# Side-chain requirements at the interface between a minibinder and a Spirochaetales kinase-domain protein

The target is a protein kinase domain-containing protein from Spirochaetales, or possibly one domain of it: MLELNSCISLSDKDYQLEKLLGKGKGGYSYLASCGGSFFVLKQIHHEPCSYYQFGNKIMAELNDYERLKNAGIRIPLMIAHDVQNERILKEYIDGSTIEQLAKENLVKPEYIAQVEEMCRKLYPLHLNIDYYPTNFIVQNGLLYYIDYECNEYSDEWNFENWGKKYWS

The starting design is a helical minibinder of 64 residues: SEERERRKQAVLREHNEAMAELMARARAGISPAETERLAKIIEFRFKQLIIDVLGGDPELEEFV

Predicted structure:
């Protein structure tokens, strides 16, 4: 875990860590600033957990980013990365999560239409993403998938059969 | 609740057993790429099952 209000050097720029946005299995995500602009800096971690974990997390995330970008999915632009320190710098999407909107009964049909469009692009490629609502932000009416994780398709975990129940 | 905790522990046990079996297959010679592919499937399944057990409860971050 990185120290807040510290600076992290990445691609010859310094980023000040403003606050912790979240912690997950894959890492810690921070709001970071440089030159008056905001970004998300993800620090991958390998902290012990109650179950086995496998794989090279940073390389998997870089590969997943390219798969989603090539599929035409609206995701935060990856601005830079540091394989040695396992860091990813990406666009900050400033908006409401689908989780927050769902709690307030504010999930609009056009947001559903946009994730369904993502499915139309992903399913033929034998891909799913994590359809849980915390992974989506609406900014100016546009839906973003704000994680890079993508997985082998299965009916069990697709949007219609699994994710959609959490969007309402 | 006690039922929710029991179901969570069952999912954890199933996950750890699946990963241990995958580890044994890796030692028996399946490729590193196939090992990583299967591990990702197992991990994603675990995450989605835990979300379902917790009813979308944010406690999930403490386990993943």
């Amino acid at each position: 875990m990185l120290e807040l209000n510290s600076c992290i050097s990445l691609s010859d720029k310094d980023y000040q860590l403003e606050k912790l946005l979240g912690k997950g299995k894959g890492g810690y995500s921070y709001l970071a600033s440089c030159g008056g602009s905001f970004f998300v800096l993800k620090q991958i971690h390998h902290e012990p957990c109650s179950y086995y974990q496998f794989g090279n997390k940073i390389m998997a995330e870089l590969n997943d980013y390219e798969r989603l970008k090539n599929a035409g999915i609206r995701i935060p632009l990856m601005i830079a990365h540091d394989v040695q320190n396992e860091r990813i710098l990406k666009e900050y999407i400033d908006g409401s999560t689908i989780e927050q909107l769902a709690k307030e009964n504010l999930v609009k049909p056009e947001y559903i239409a946009q994730v369904e469009e993502m499915c139309r692009k992903l399913y033929p490629l034998h891909l799913n993403i994590d359809y849980y609502p915390t992974n989506f932000i609406v900014q100016n009416g546009l839906l973003y998938y704000i994680d890079y994780e993508c997985n082998e398709y299965s009916d069990e975990w697709n949007f219609e059969n699994w994710g959609k129940k959490y969007w309402s | 609740s006690e039922e929710r905790e029991r179901r969570k522990q069952a999912v954890l046990r199933e996950h750890n057993e699946a990963m241990a079996e995958l580890m044994a297959r890796a030692r028996a010679g399946i490729s590193p790429a196939e090992t990583e592919r299967l591990a990702k499937i197992i991990e994603f399944r675990f995450k989605q099952l835990i979300i379902d057990v917790l009813g979308g409860d944010p406690e999930l971050e403490e386990f993943v």

The site has three main parts. A target loop bearing Y51, Y52 and F54 meets the binder's first two helices. An acidic patch, including target D130, E149, E152 and E156, pairs with basic residues on the second helix. Further along, that helix rests against an aromatic surface formed by target Y132, W157, W162 and Y166.

All structures and outcomes here are computed rather than measured, with the effect of each mutation inferred from a prediction of the complex. Each mutant is made from, and compared with, the best design so far, called the incumbent.

## Around target Y51 and Y52

If F46->L is made, the mutant is predicted to match the incumbent as a binder. Binder F46, on the second helix, lies against target Y51, and leucine keeps that contact. In this background a smaller hydrophobic side chain appears sufficient, but it offers no advantage and F46 stays.

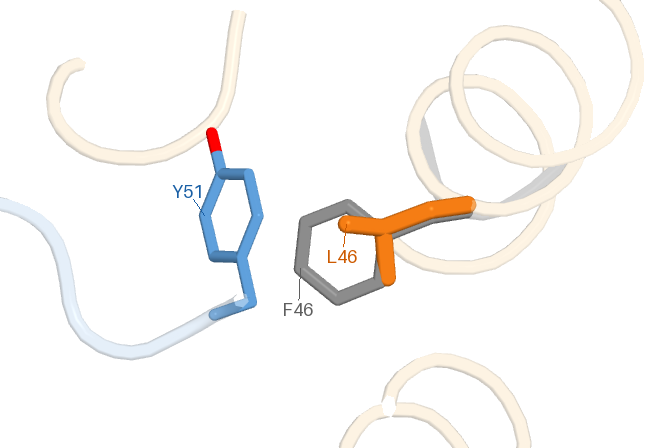
The F46->L mutation beside target Y51, with the old side chain in gray, the new one in orange and the target in blue. Throughout, dashed lines are the polar contacts of just the one model drawn; some don't hold up in repeat predictions, and the text doesn't count them.

Given H15->Y, predicted binding stays level. Histidine at this first-helix position touches target Y51; tyrosine does the same and adds a hydrogen bond to the backbone of target Y52. An added bond may only repay the cost of removing water from its partners, which could explain the neutral result. H15 is retained.

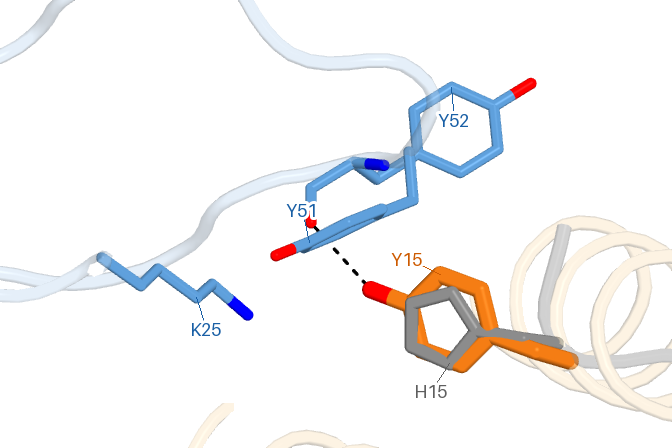
H15->Y, shown with target K25, Y51 and Y52.

## The aromatic surface beside target D130

Modelling suggests that, upon I51->Y, the binder gains affinity. The isoleucine, on the second helix, makes nonpolar contacts with target Y132, W162 and Y166. Tyrosine keeps the first two and also lies against target D130, forming a hydrogen bond with it. Elsewhere, binder E36 comes into contact with target F54.

Tyrosine plausibly suits this boundary between aromatic and acidic surfaces because it offers a ring to one and a hydroxyl to the other. The mutant becomes the incumbent, so both chains now have a Y51.

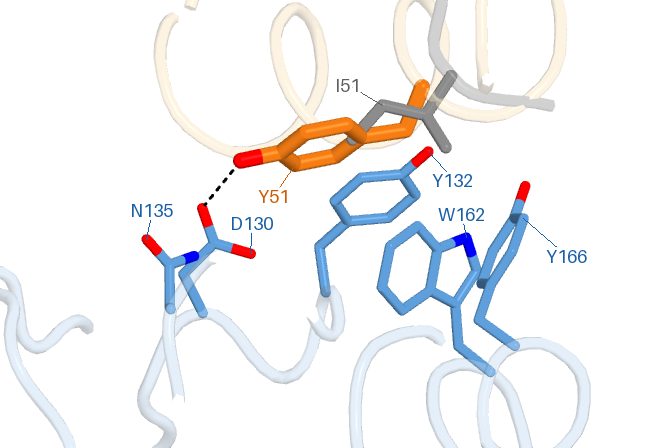
I51->Y among target D130, Y132, N135, W162 and Y166.

## Along the target loop from S50 to F54

The E43->Q mutant is predicted to bind far worse than the new incumbent. Binder E43, on the second helix, forms a hydrogen bond with the backbone of target F54, whereas glutamine rests against target K25 and the binder shifts position. Binder L12 and N16 lose their packing with target Y51, and binder H15 loses the bond it makes in the incumbent to the backbone of target Y52.

New contacts, binder Y51 with target Y166 and a salt bridge from binder E62 to target K23, apparently do not compensate. The likely cost is a loosened hold on the loop, and the mutation is discarded.

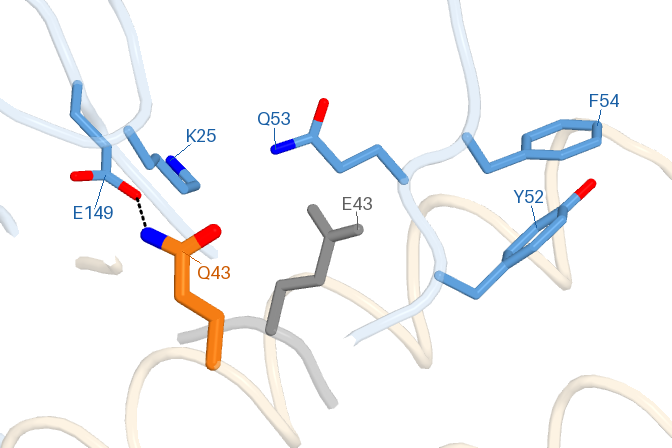
E43->Q, shown with target K25, Y52, Q53, F54 and E149.

For N16->Q, computed affinity is down. In the incumbent, this first-helix asparagine fits against target Y51 and Y52 and bonds to the backbone of the latter. Glutamine only grazes target S50. Since both residues carry an amide, the problem is probably reach: an extra methylene group puts the same chemistry in a less useful place. N16 stays.

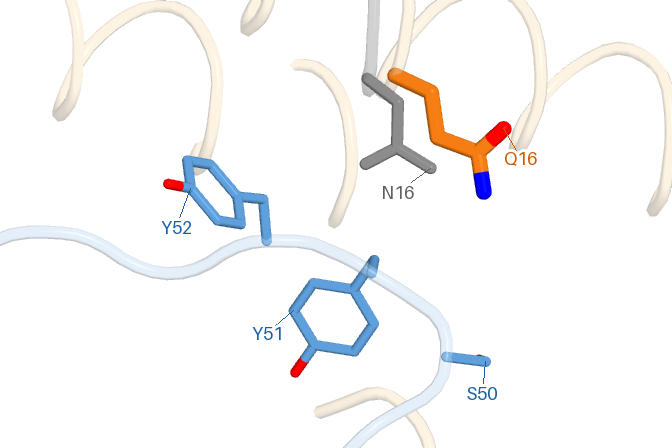
N16->Q beside target S50, Y51 and Y52.

After L12->I, binding is tentatively predicted to be unchanged. Leucine on the first helix contacts target Y51, while isoleucine, branched closer to the backbone, only brushes target S50 and Y51. A hydrogen bond from the backbone of binder F63 to target Y51 also disappears. These contacts seem dispensable when the rest of the loop is held, and the incumbent stands.

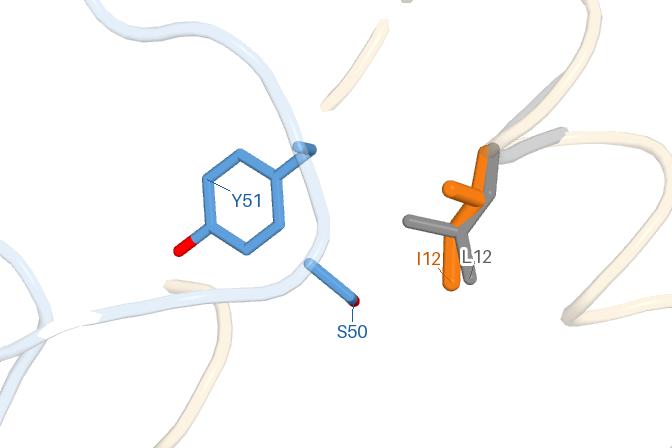
L12->I beside target S50 and Y51.

If M19->W is introduced, the incumbent is expected to remain the better binder by far. Binder M19, on the first helix, lies against target Y52 and F54. Tryptophan touches both and reaches target Y51 too, but binder L12 and N16 lose contact with that tyrosine, and N16 loses its bond to the target Y52 backbone. The rigid indole probably disturbs a fit that flexible methionine allows, gaining a contact at its neighbours' expense. It is not kept.

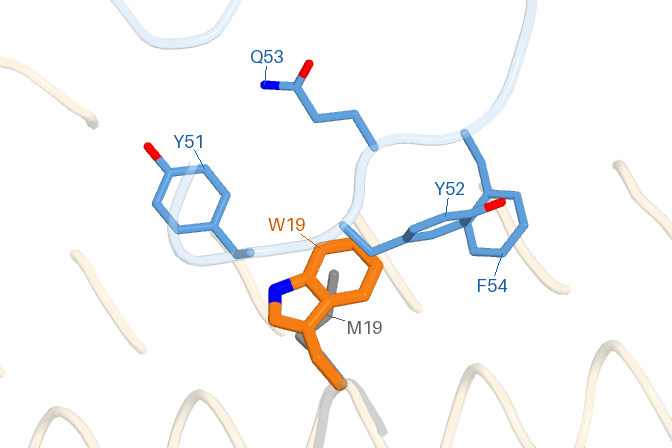
M19->W with target Y51, Y52, Q53 and F54, the old binder superimposed on the new pose.

With E43->N, modelled binding holds steady. The bond to the target F54 backbone is lost, but the shorter asparagine touches target Y51 and bonds to the target Y52 backbone. Binder H15 and N16 give up their own bonds to that backbone, and N16 no longer lies against target Y51. One way of holding the loop may substitute for another, which suggests that a negative charge is not essential at binder position 43. The incumbent keeps E43.

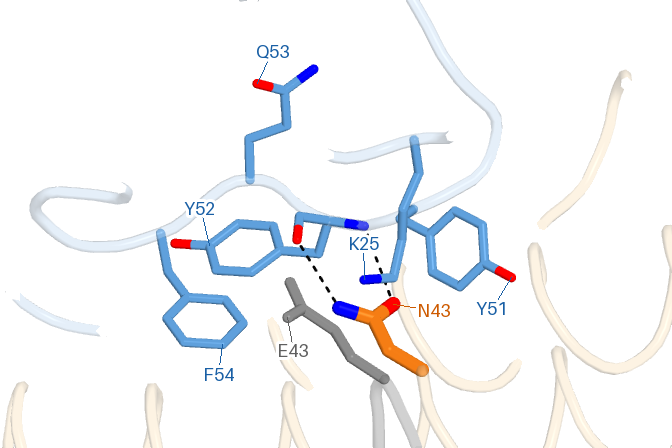
E43->N, shown with target K25, Y51, Y52, Q53 and F54.

Modelling suggests that F46->L, now made in the presence of I51->Y, causes a large loss of affinity. Leucine again preserves the contact with target Y51. This time, however, binder L12 leaves that residue, and binder H15 and N16 lose their bonds to the target Y52 backbone. The gains lie elsewhere: binder L22 meets target F54, while binder Y51 and the backbone of binder D52 engage target Y166.

Unlike E43->N, this mutation supplies no replacement bond to the loop, which may account for the penalty. The contacts do not reveal why the background matters, but a mutation that is neutral in one design need not be so in another. F46 stays.

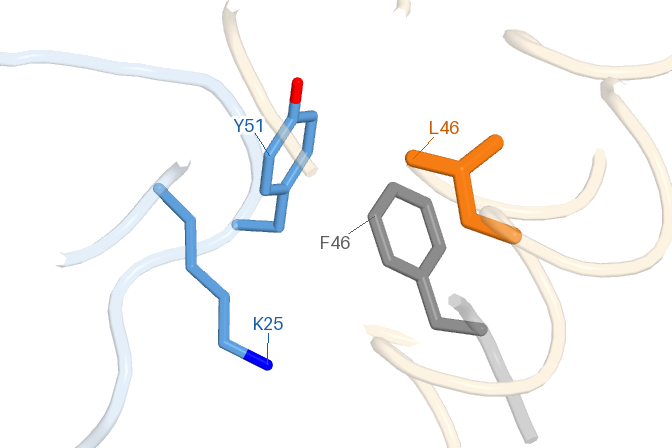
F46->L beside target K25 and Y51.

## The binder's third helix and the target's charged residues

The E62->G mutant probably binds about as well as the incumbent, according to the prediction. Glutamate and glycine at this third-helix position both make only glancing contact with target Y51. The backbone hydrogen bond between binder V64 and target K25 is lost without evident cost. The side chain seems to contribute little, and the mutation is not carried forward.

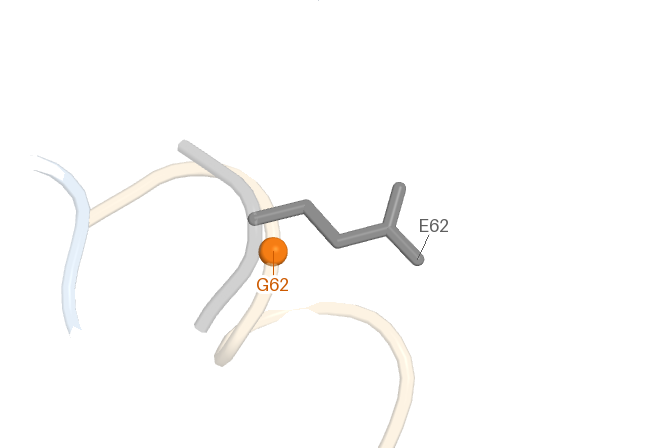
E62->G, with no target residue near enough to be drawn.

For E43->K, computed affinity is sharply down. Lysine abandons the target F54 backbone for salt bridges with target D130 and E149, and the binder moves on the target. Binder Y51 gains contact with target Y166, but binder L12 and H15 leave target Y51, and H15 loses its bond to target Y52.

Complementary charges may thus draw a side chain away from a more useful role. Both damaging mutants at this position so far combine a displaced binder with no bond from residue 43 to the loop backbone, whereas the tolerated asparagine makes such a bond. E43 is retained.

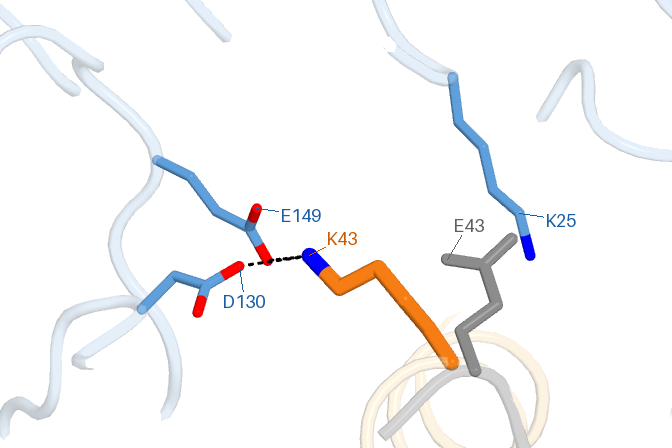
E43->K with target K25, D130 and E149, the old binder superimposed on the new pose.

After R37->E, binding is predicted to be reduced. Arginine on the second helix forms a salt bridge with target E152, and glutamate places a negative charge beside that same carboxylate. Exchanging attraction for repulsion is the simplest explanation, and a new contact between binder M23 and target Y52 does not appear to offset it. R37 stays.

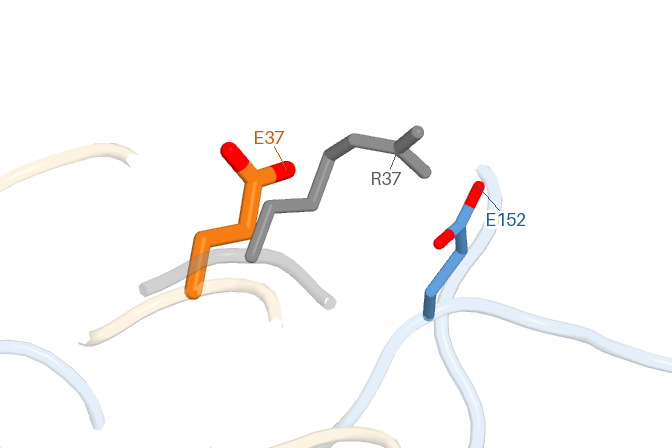
R37->E beside target E152.

If E61->R is made, the incumbent is expected to be matched. The third-helix glutamate lies against target K23, while arginine finds no lasting partner, and binder M19 loses contact with target F54. In contrast to the reversal at binder position 37, this one breaks no salt bridge, perhaps explaining why it is tolerated. The incumbent is unchanged.

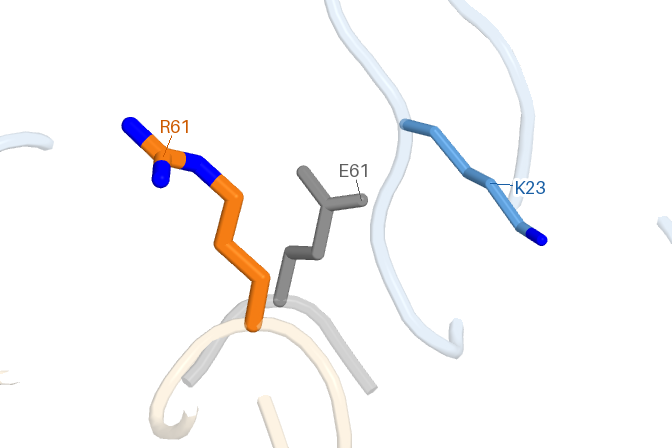
E61->R, shown with target K23.

## The target's tryptophan pair

Given Q48->M, predicted binding rises. Both side chains extend from the second helix onto target W157 and W162, and the only other change is that binder F44 loses contact with target D130. The gain therefore seems to come from the character of the contact. Methionine is similar in length to glutamine but can cover the indole rings without burying a polar amide. This mutant, carrying I51->Y + Q48->M, becomes the incumbent.

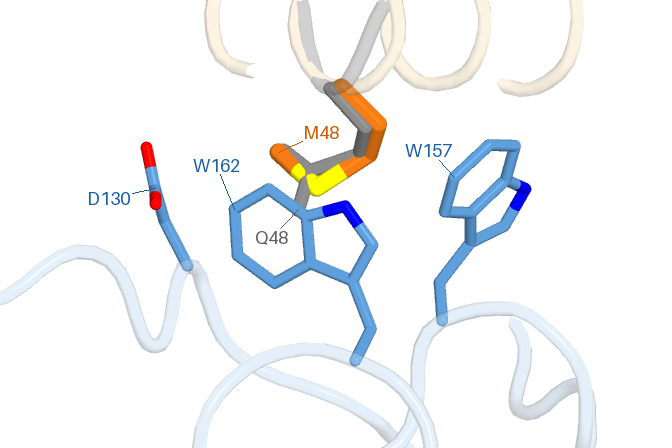
Q48->M, shown with target D130, W157 and W162.

## Near target K25 and F54

Modelling suggests that, upon V64->Q, the binder loses affinity. Its C-terminal valine shares a backbone hydrogen bond with target K25, whereas glutamine makes no stable contact. Hydrogen bonds from binder K40 to target N151 and from binder F63 to target Y51 also go, as does the packing of binder L60 against target Y132, although binder F44 regains target D130. Because E62->G loses the same K25 bond without penalty, the wider loosening is the likelier cause. V64 stays.

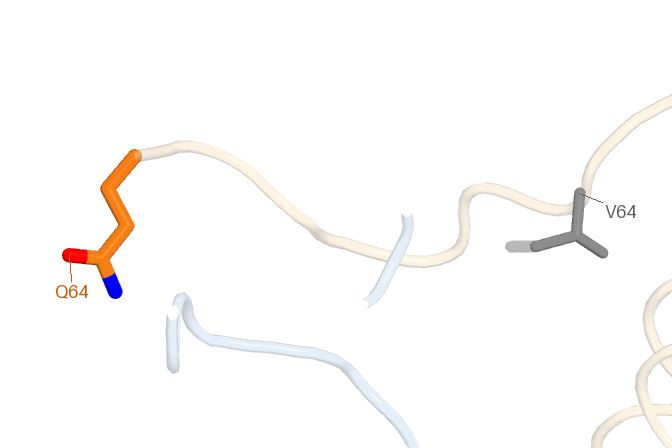
V64->Q, with the old binder superimposed on the new pose and no target residue near enough to be drawn.

The A39->E mutant is predicted to bind about equally well. Like alanine, glutamate at this second-helix position touches target F54. Nearby, binder E43 trades its bond to the target F54 backbone for a salt bridge with target K25. That backbone bond thus appears replaceable when the other loop contacts survive. With no gain, A39 is kept.

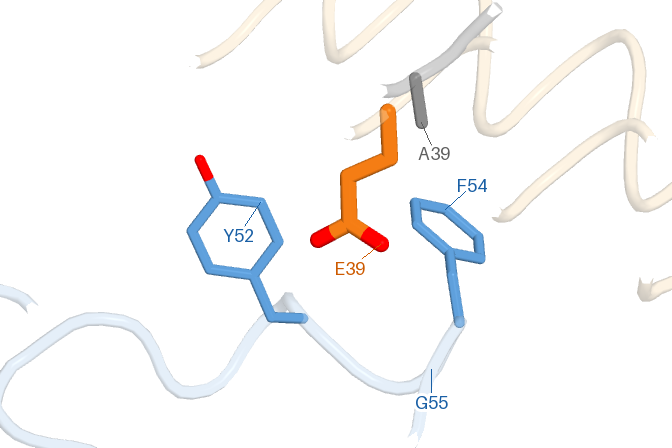
A39->E beside target Y52, F54 and G55.

After E43->Q, made this time on I51->Y + Q48->M, predicted binding is essentially unchanged. Glutamine now preserves the hydrogen bond to the target F54 backbone, and the earlier displacement does not recur. This supports the inference that position 43 matters more through the seating of the loop than through negative charge, although the contacts do not show how M48 would make glutamine acceptable. The incumbent keeps E43.

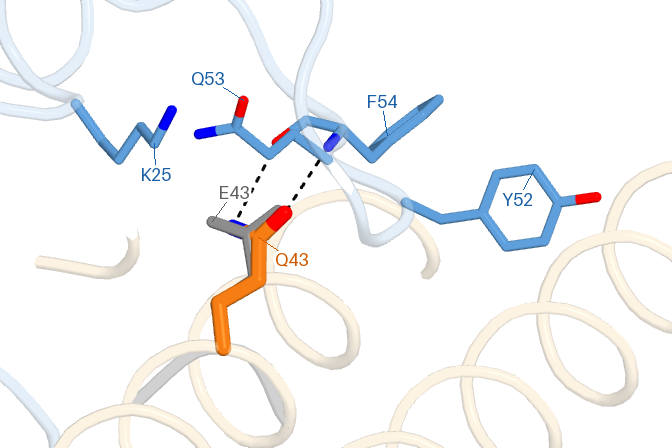
E43->Q, shown with target K25, Y52, Q53 and F54.

## The interface as a whole

The best design overall carries I51->Y + Q48->M and is predicted to bind far better than the starting design, with a confidently modelled interface: SEERERRKQAVLREHNEAMAELMARARAGISPAETERLAKIIEFRFKMLIYDVLGGDPELEEFV

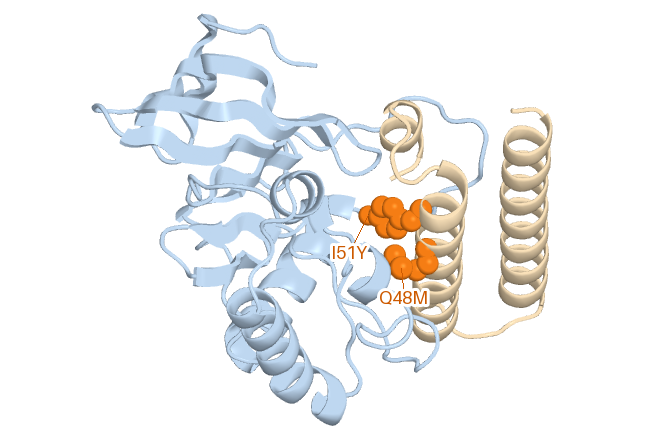
The final complex, with the target in pale blue, the binder in pale orange and the side chains from I51->Y + Q48->M as orange spheres.

The predictions favor a binder whose second helix matches both the aromatic and the acidic parts of the site. Binder position 48 prefers nonpolar methionine to glutamine against target W157 and W162, and position 51 prefers a tyrosine that joins the aromatic packing while bonding to target D130. A positive side chain is favored at binder position 37, opposite target E152. Binder K40, R45, K47 and D52 form further salt bridges, and binder F44 and L49 cover target W157, though these positions are untested.

At the target loop, the predictions favor a short amide at binder position 16, flexible methionine at 19, phenylalanine at 46 and a residue at 43 that can bond to the loop backbone, with glutamate a dependable choice. Valine is preferred to glutamine at 64, while binder positions 12, 15, 39, 61 and 62 tolerate the substitutions tried. The changes to avoid are extra length at 16, a bulky ring at 19, an acid at 37 and lysine at 43. Leucine at 46 and glutamine at 43 are risky, since each is neutral in one background and costly in another. Every large predicted loss comes with a weakened hold of the first helix on target Y51 and Y52, so new contacts are best sought where they leave that loop seated.